User: The site on this target, a Pseudomonadota NADPH-quinone reductase (Modulator of drug activity B), mixes acidic side chains with prolines, histidines and exposed loop backbone. A binder has to compensate polar groups for the water they lose while also covering the nonpolar patches between them. How does this 76-residue minibinder meet that surface?

Target: MPKALILYAHPTAELSRTNRLLLDAAARLPEVQIHDLYEHYPDFHIDVEHEQQLLGTVELIVMQHPIHWYSMPALQKQWLDSVLTRGWAFGHGGHALHGKRFWLVATTGGEEAAYRPQGRHGHRFADFLPPYQQTAALCGMQWQEPLILHGAHHIPPEQFQRHLQHYLAGLQA

Starting binder: DLAERVVERLVRIGRRMARRVENMDDPDQLRLVLQRVQAYVAERLSLVDVTPAQLARVQRAMQRVVDVVERKVRSN

The two are predicted to dock like this:
């Protein structure tokens, strides 16, 4: 049974070399299941029961996606809206996710330095995380320190290898 | 080869969608799924230059989806 489930949400997944390399390495891990949301649901019609069954079998839930408009891609949001139902994920009787670890693995096109009050994006990157953190908290999940690769289109090979090491360590923790 | 990766992914999507629509009964939902998958496939194909053989592979996978949807909508 897989220990970790990677919810991969990239609308143009074919174009992302960095995410492809990460997922290729993750695919070699026997206890990791990669679930490509845009491949399964290009029509945005989520099979809620199937997704809830997958979530029930794992200890680690990974949200892996590029940052689009300071947040998640549209299908990842649709997945959250559809799958994390009252009475299952939260609310009265909704403890299906309690105690599971929740881990954001994201990429940005912009450099970390642009995420400053005086930078192009006006805020530190962490200032965009509260919706993710509160989603985890509402569902009783344990928020993990996110793994963020800034400047994903121009990353030097040594820096990418360190990022890959952290990624694989986190998946196996 | 980017074009081949795109084509392989779209073929998988088509095959998966054909199986999904077999288990759907609402004709309005079936039409919507088909429209959205066709739009997604067309958009992805526009990102690359594909050979006629590559295009034919994607078209065959999508034709399965079309065939199932048309049959089920007609049977309604």
């Amino acid at each position: 049974m897989p220990k970790a489930l990677i919810l991969y949400a990239h609308p143009t997944a074919e174009l992302s070399r960095t995410n492809r390399l990460l997922l290729d390495a993750a695919a070699r891990l026997p206890e990791v299941q990669i679930h490509d949301l845009y491949e399964h649901y290009p029509d945005f019609h989520i099979d809620v029961e199937h997704e809830q069954q997958l979530l029930g079998t794992v200890e680690l839930i990974v949200m892996q996606h590029p940052i689009h408009w300071y947040s998640m891609p549209a299908l990842q949001k649709q997945w959250l809206d559809s799958v994390l139902t009252r009475g299952w994920a939260f609310g009265h009787g909704g403890h299906a996710l309690h105690g599971k670890r929740f881990w954001l693995v994201a990429t940005t096109g912009g450099e970390e330095a642009a995420y400053r009050p005086q930078g192009r994006h006006g805020h530190r990157f962490a200032d965009f995380l509260p919706p993710y953190q509160q989603t985890a908290a509402l569902c009783g999940m344990q928020w993990q320190e996110p793994l963020i690769l800034h400047g994903a289109h121009h990353i030097p090979p040594e820096q990418f290898q360190r990022h890959l090491q952290h990624y694989l360590a986190g998946l196996q923790a | 080869d980017l074009a081949e990766r795109v084509v392989e992914r779209l073929v998988r999507i088509g095959r998966r969608m054909a199986r999904r629509v077999e288990n759907m009964d609402d004709p309005d939902q079936l039409r919507l799924v088909l429209q959205r998958v066709q739009a997604y496939v067309a958009e992805r194909l526009s990102l690359v230059d594909v050979t006629p053989a590559q295009l034919a592979r994607v078209q065959r996978a999508m034709q399965r989806v079309v065939d199932v949807v048309e049959r089920k909508v007609r049977s309604n």

Expert: Its first helix lays a row of arginines across target Glu14, Asp36, Glu39 and Asp43. Its second faces the target loops around Pro11 and Pro42 to His45. All structures and binding effects here are model predictions, so experiments might show something different.

User: What does V37T+R44E do? Both sit on binder helix 2, where Val37 grazes target Pro42 and Asp43, and Arg44 hydrogen-bonds to the backbone of target Pro11.

Expert: This design is predicted to bind more tightly and becomes the current lead. Thr37 stays at the fringe, while Glu44 rests against target Thr12. On helix 1, Arg5 gains a salt bridge to target Glu14, and Arg9 reaches target Ala13. The helices may settle more favorably, but neither edit can be credited separately.

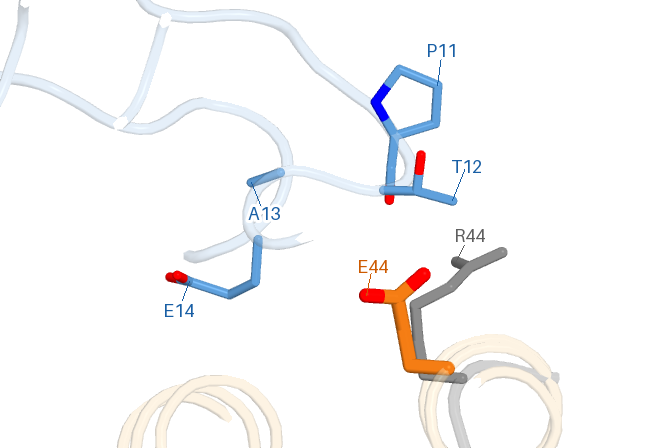
R44E near target Pro11, Thr12, Ala13 and Glu14, with the old side chain gray, the new one orange and target residues blue. Only one of the repeated predictions is pictured each time, with dashes for its possible hydrogen bonds; the text follows the consensus of the predictions, so the two can differ.

User: What about R16H+Y40F? Binder Arg16 pairs with target Glu39 and hydrogen-bonds to His40. Binder Tyr40 lies against target Tyr38 and Pro42 and bonds to the Pro11 backbone.

Expert: Computed binding goes down, so the pair is dropped. His16 still touches both neighbors, but a hydrogen bond replaces the Glu39 salt bridge, and the bond to His40 disappears. Phe40 preserves the ring contacts but lacks the hydroxyl that reaches Pro11. Lost polar interactions at either position could be responsible.

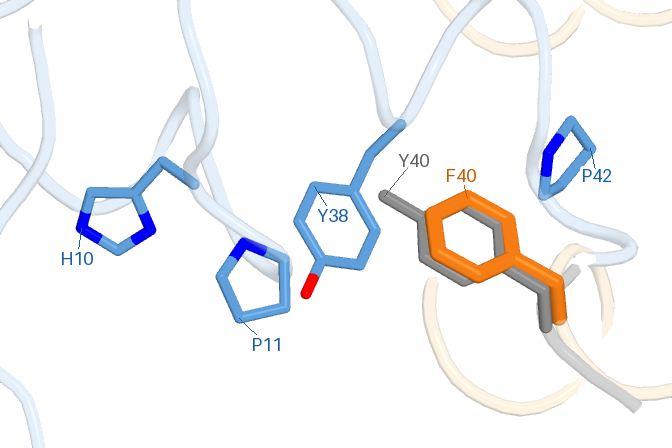
Y40F beside target His10, Pro11, Tyr38 and Pro42.

User: In L2Y+R20K, binder Leu2 starts against target Glu14 and Leu15. Binder Arg20 pairs with target Asp43, touches Tyr41 and bonds to the backbones of His40 and His45. What follows?

Expert: Predicted binding is about the same, and the current lead stays. Tyr2 adds a hydrogen bond to the Leu15 backbone. Lys20 retains the Asp43 salt bridge and the His45 bond, though it loses His40 and Tyr41. Both replacements may preserve what matters, or their effects may cancel.

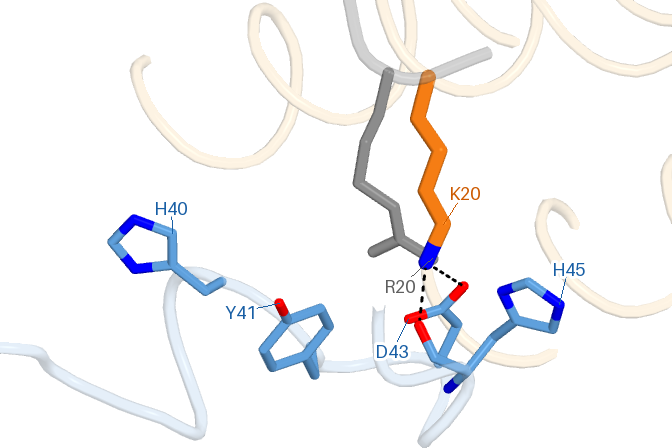
R20K among target His40, Tyr41, Asp43 and His45.

User: L2F+R5E changes that leucine along with binder Arg5, which pairs with target Glu14 but sits close to the target's own Arg20, a like charge. How does it fare?

Expert: It scores far below the current lead. Glu5 forms a salt bridge with target Arg20, but Phe2 moves from Glu14 and Leu15 to target Arg17 and Arg20. Other contacts vanish, including binder Arg9 with Glu14 and binder Leu47 with Leu15. The new charge pair seems to come at the expense of the wider fit.

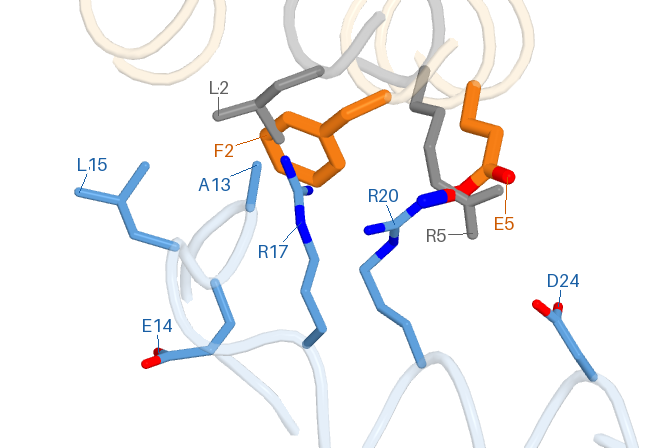
L2F+R5E with target Glu14, Leu15, Arg17, Arg20 and Asp24.

User: And I13T+L47F? Ile13 on binder helix 1 leans on target Glu39, while Leu47 on helix 2 covers target Thr12 and Leu15.

Expert: Together they are predicted to impair binding greatly. Thr13 bonds to the Glu39 backbone and touches target Pro42, and Phe47 keeps the leucine's partners. However, binder Tyr40 loses its Pro11 bond and binder Glu44 leaves Thr12. The larger ring might displace helix 2, though the more polar Thr13 could also be costly.

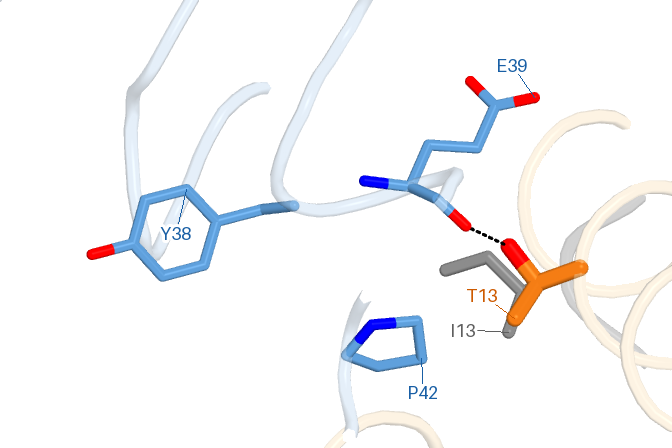
I13T next to target Tyr38, Glu39 and Pro42.

User: R5K+V33L alters the binder arginine between target Glu14 and Arg20, plus a helix 2 valine touching target Asp43. What is the result?

Expert: Computed binding hardly moves, and neither edit is kept. Lys5 has the same neighbors without the Glu14 salt bridge, and Leu33 still touches Asp43. Binder Arg20 and Gln29 lose their hydrogen bonds to target His45, apparently at little net cost.

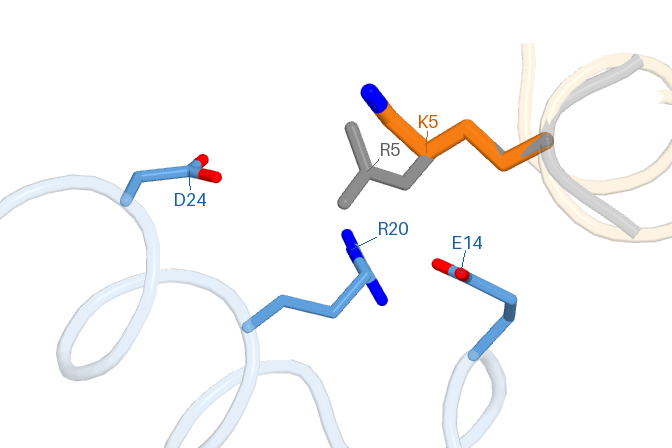
R5K, from the paired edit, near target Glu14, Arg20 and Asp24.

User: What does R5K do alone, at that same spot by target Glu14 and Arg20?

Expert: It scores about level with the current lead, which stays. Lysine again touches both residues without making the salt bridge. That particular bridge therefore looks dispensable when a long, positively charged side chain remains.

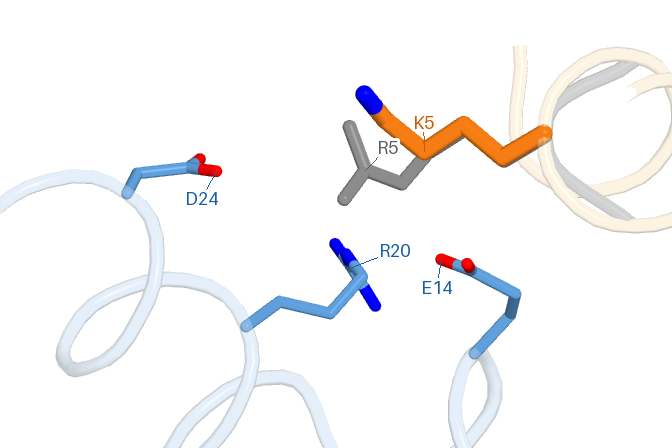
R5K alone, with target Glu14, Arg20 and Asp24.

User: Binder Arg9 on helix 1 lies along target Ala13, Glu14 and Glu39 and forms a salt bridge with Asp36. What happens with R9H?

Expert: The design is predicted to bind much more weakly. His9 still touches Glu14 and Glu39 but no longer reaches Ala13 or Asp36. Histidine is shorter and mostly uncharged, so the likely cause is the loss of a positive group extending into this acidic cluster.

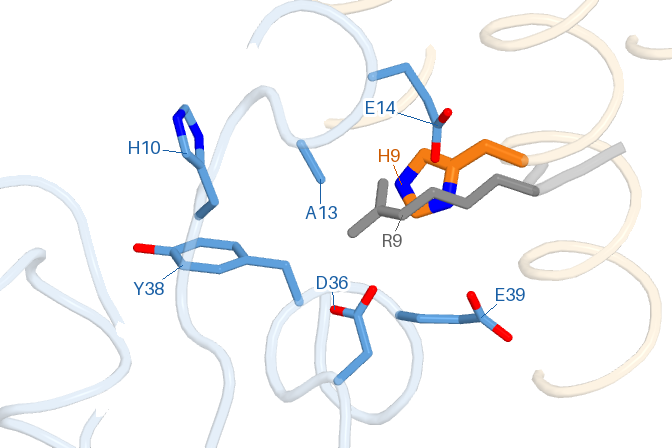
R9H amid target Ala13, Glu14, Asp36 and Glu39.

User: How about R5Q, which puts a neutral side chain where binder Arg5 meets target Glu14 and Arg20?

Expert: Computed binding goes down. Gln5 touches Glu14 and hydrogen-bonds to target Arg20, while binder Arg9 slips off target Ala13. Since lysine is tolerated without a salt bridge, positive charge near the target's acids probably matters more here than relief from the neighboring like charge.

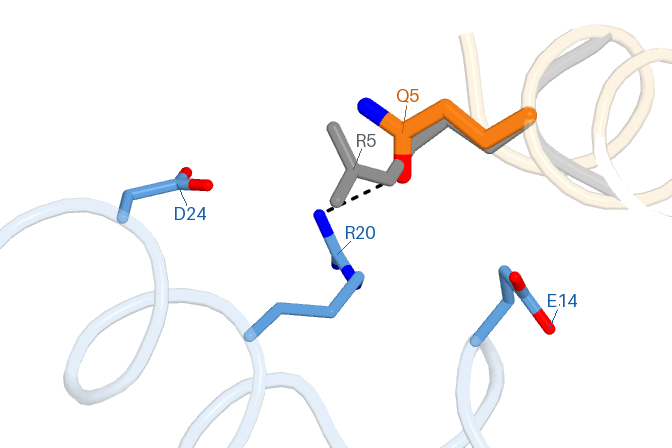
R5Q facing target Glu14, Arg20 and Asp24.

User: R9D+R36K replaces the binder's partner for target Asp36, along with Arg36 on helix 2, which touches target Asp43 and bonds to its backbone. What is predicted?

Expert: The design scores far below the current lead. Its placement on the target is too uncertain to describe new contacts. Aspartate at position 9 would plausibly be repelled by the acidic cluster, in keeping with R9H, but the share due to R36K is unknown.

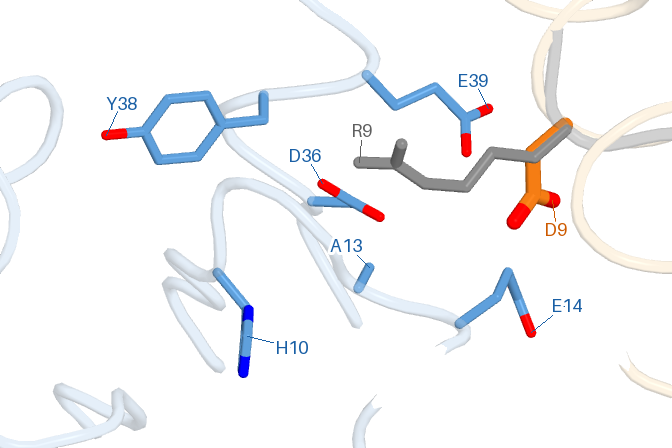
R9D laid onto the earlier design's pose, near target Glu14, Asp36 and Glu39.

User: What of R9K+Y40W? Binder Arg9 reaches target Asp36, and binder Tyr40 spans target Pro11, Tyr38 and Pro42.

Expert: Computed binding goes down sharply, and no reliable arrangement of the complex emerges, so contacts cannot explain it. Lysine may lack the reach and hydrogen-bonding geometry of arginine, or tryptophan may be too bulky. This pair does not establish how lysine alone would behave.

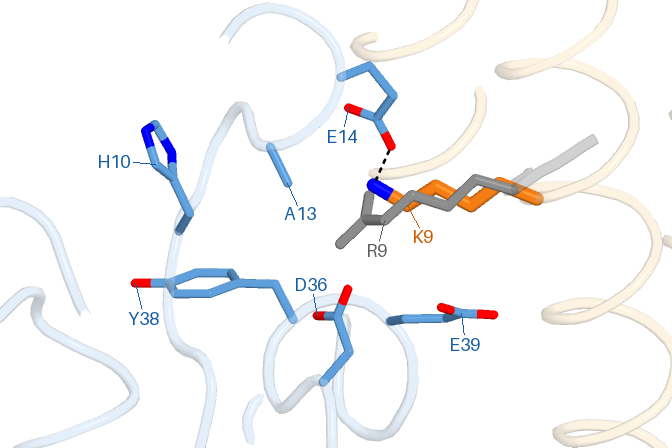
R9K with target Ala13, Glu14, Asp36 and Glu39.

User: V33S changes the helix 2 valine that rests on target Asp43. How does that compare?

Expert: It is predicted to bind much more tightly, and V33S joins V37T+R44E in the current lead. Ser33 keeps the contact and adds a hydrogen bond to Asp43. Binder Thr37 now settles onto target Pro42, although binder Gln29 loses its bond to target His45. A small hydroxyl-bearing residue probably suits the carboxylate better than valine or leucine, which cover it without offering a polar partner.

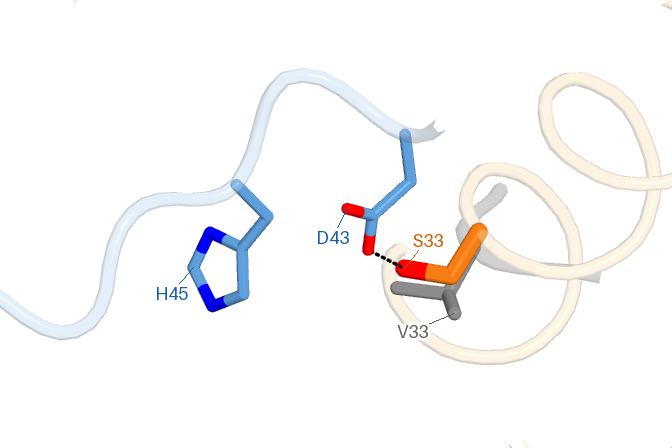
V33S beside target Asp43 and His45.

User: On binder helix 2, Gln29 now touches target His45, and Glu44 touches target Thr12. What does Q29V+E44Q do?

Expert: Predicted binding is essentially unchanged, so the pair is not carried forward. Val29 still meets His45, and Gln44 trades Thr12 for a bond to the target's Pro11 backbone. Some contacts elsewhere lapse, including binder Thr37 with Pro42. Neither edited position appears to demand its present side chain.

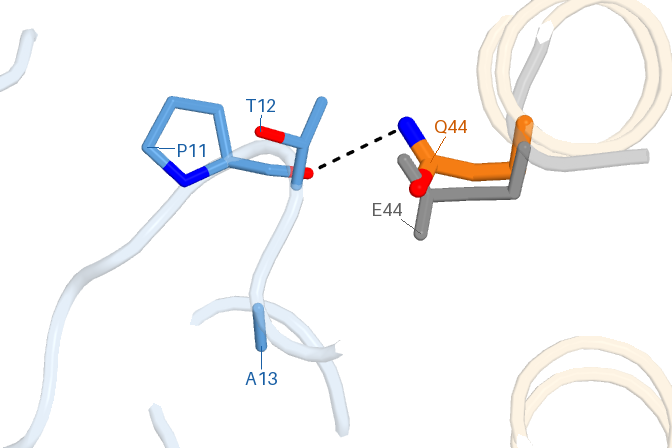
E44Q near target Pro11, Thr12 and Ala13.

User: And S33Y, at the binder serine that hydrogen-bonds to target Asp43?

Expert: This edit is predicted to impair binding severely. Tyr33 touches Asp43 and target His45, but its hydrogen bond goes to the histidine. Binder Gln29 loses His45, and binder Thr37 loses Pro42. The long ring likely carries the hydroxyl past the aspartate and holds the helix away from the loop.

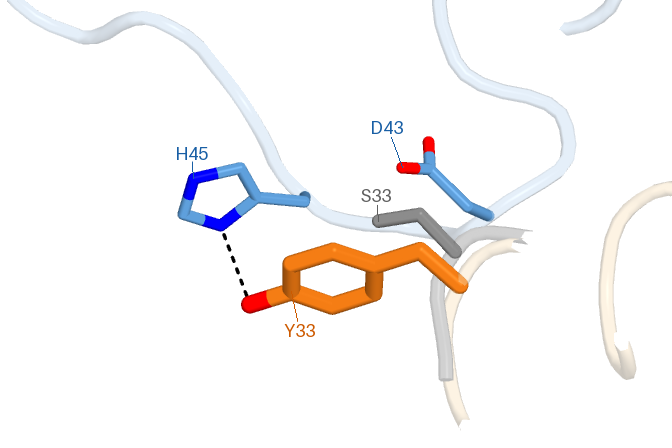
S33Y alongside target Asp43 and His45.

User: R20M+E44I replaces binder Arg20, which engages target His40, Tyr41, Asp43 and His45, and binder Glu44, which lies on target Thr12. Where does it land?

Expert: It scores roughly even with the current lead and is not adopted. Met20 retains only Tyr41, Ile44 stays on Thr12, and binder Arg5 lies less closely against target Glu14. The contacts do not explain why losing the salt bridge and backbone bonds at position 20 costs so little.

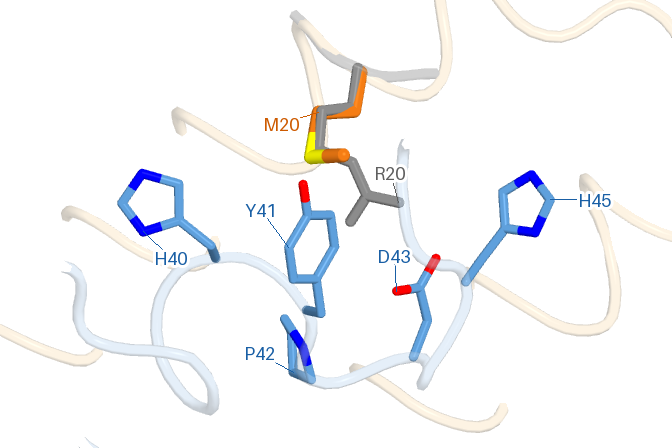
R20M, from the paired edit, with target His40, Tyr41, Pro42, Asp43 and His45.

User: What about I13V, which shortens the binder isoleucine lying against target Glu39?

Expert: Computed binding holds about steady, and Ile13 stays. Val13 maintains the Glu39 contact. Binder Arg9 exchanges its close fit against target Ala13 and Glu14 for a Glu14 salt bridge, and binder Arg5 loses one to target Asp24. A smaller branched hydrocarbon seems sufficient here.

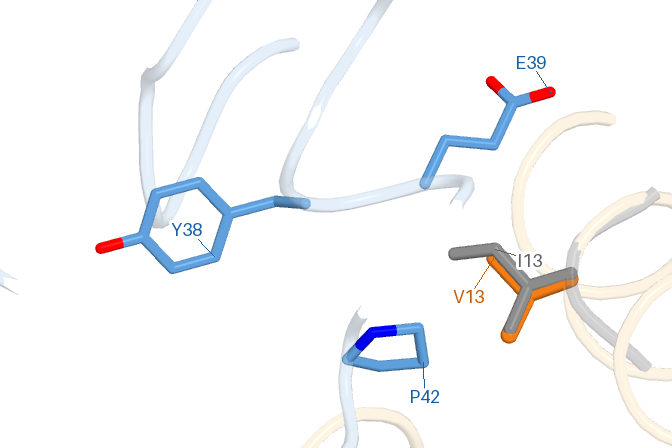
I13V by target Tyr38, Glu39 and Pro42.

User: How does R20M fare alone, replacing the binder arginine that holds target Asp43 and the His40 and His45 backbones?

Expert: It is predicted to bind more weakly. Met20 again touches only target Tyr41, and binder Arg5 loses its Asp24 salt bridge. This suggests that the polar contacts at position 20 do contribute, and that E44I somehow offsets their loss in the paired design.

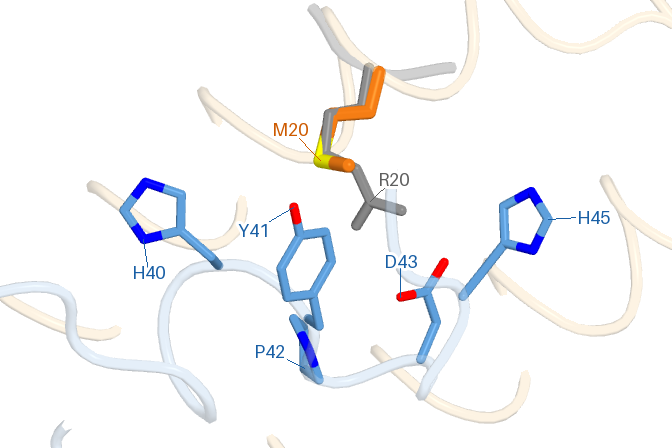
R20M alone, among target His40, Tyr41, Pro42, Asp43 and His45.

User: Binder Arg16 forms a salt bridge with target Glu39 and a hydrogen bond with His40. What does R16I do?

Expert: It makes little difference to predicted binding, and the current lead stays. Ile16 fits against both residues with no polar bonds, so surface coverage may be enough here. That casts suspicion on Y40F in the earlier R16H+Y40F design, although histidine need not behave like isoleucine.

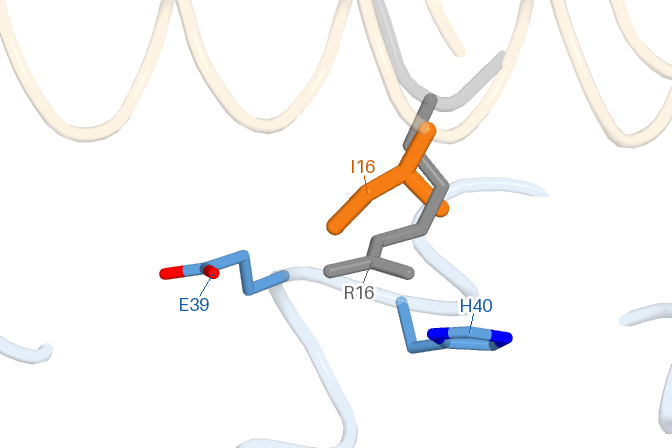
R16I against target Glu39 and His40.

User: Which design is best overall?

Expert: The one carrying V33S+V37T+R44E. It is predicted to bind far more tightly than the starting binder, and its interface is modelled with confidence.

Final binder: DLAERVVERLVRIGRRMARRVENMDDPDQLRLSLQRTQAYVAEELSLVDVTPAQLARVQRAMQRVVDVVERKVRSN

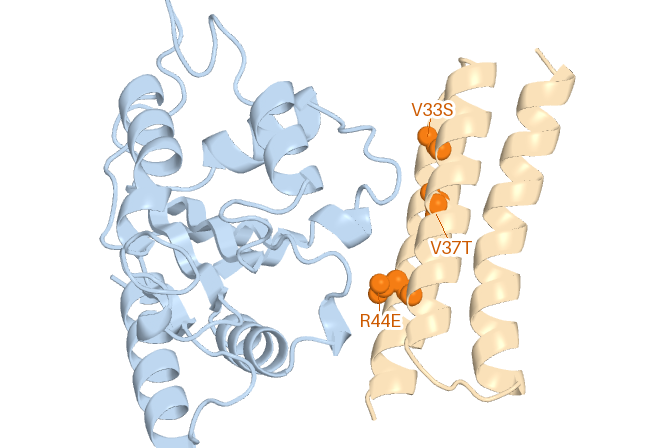
The whole final complex, with the target pale blue, the binder pale orange and the side chains of V33S+V37T+R44E as orange spheres.

User: What does this target want from a binder?

Expert: The predictions favor well-placed partners for its acids. The clearest are binder Arg9, reaching target Asp36, and a small hydrogen-bond donor, Ser33, beside target Asp43. They also favor positive charge at binder position 5, near target Glu14 and Asp24, and less firmly at position 20, near Asp43. Lysine appears acceptable at both.

Around these, binder Leu2, Ile13 and Leu47 supply nonpolar contact, and Tyr40 covers target Pro42 while bonding to the Pro11 backbone, though the evidence for these comes mostly from paired edits. Binder positions 16, 29 and 44 look more permissive.

The predictions argue against shortening or neutralizing Arg9, removing the positive charge at position 5, and placing a bulky ring at position 33. Larger aromatics at positions 40 and 47 also deserve caution. A new hydrogen bond or salt bridge does not by itself raise computed binding, so each should be weighed against the neighboring contacts it disturbs.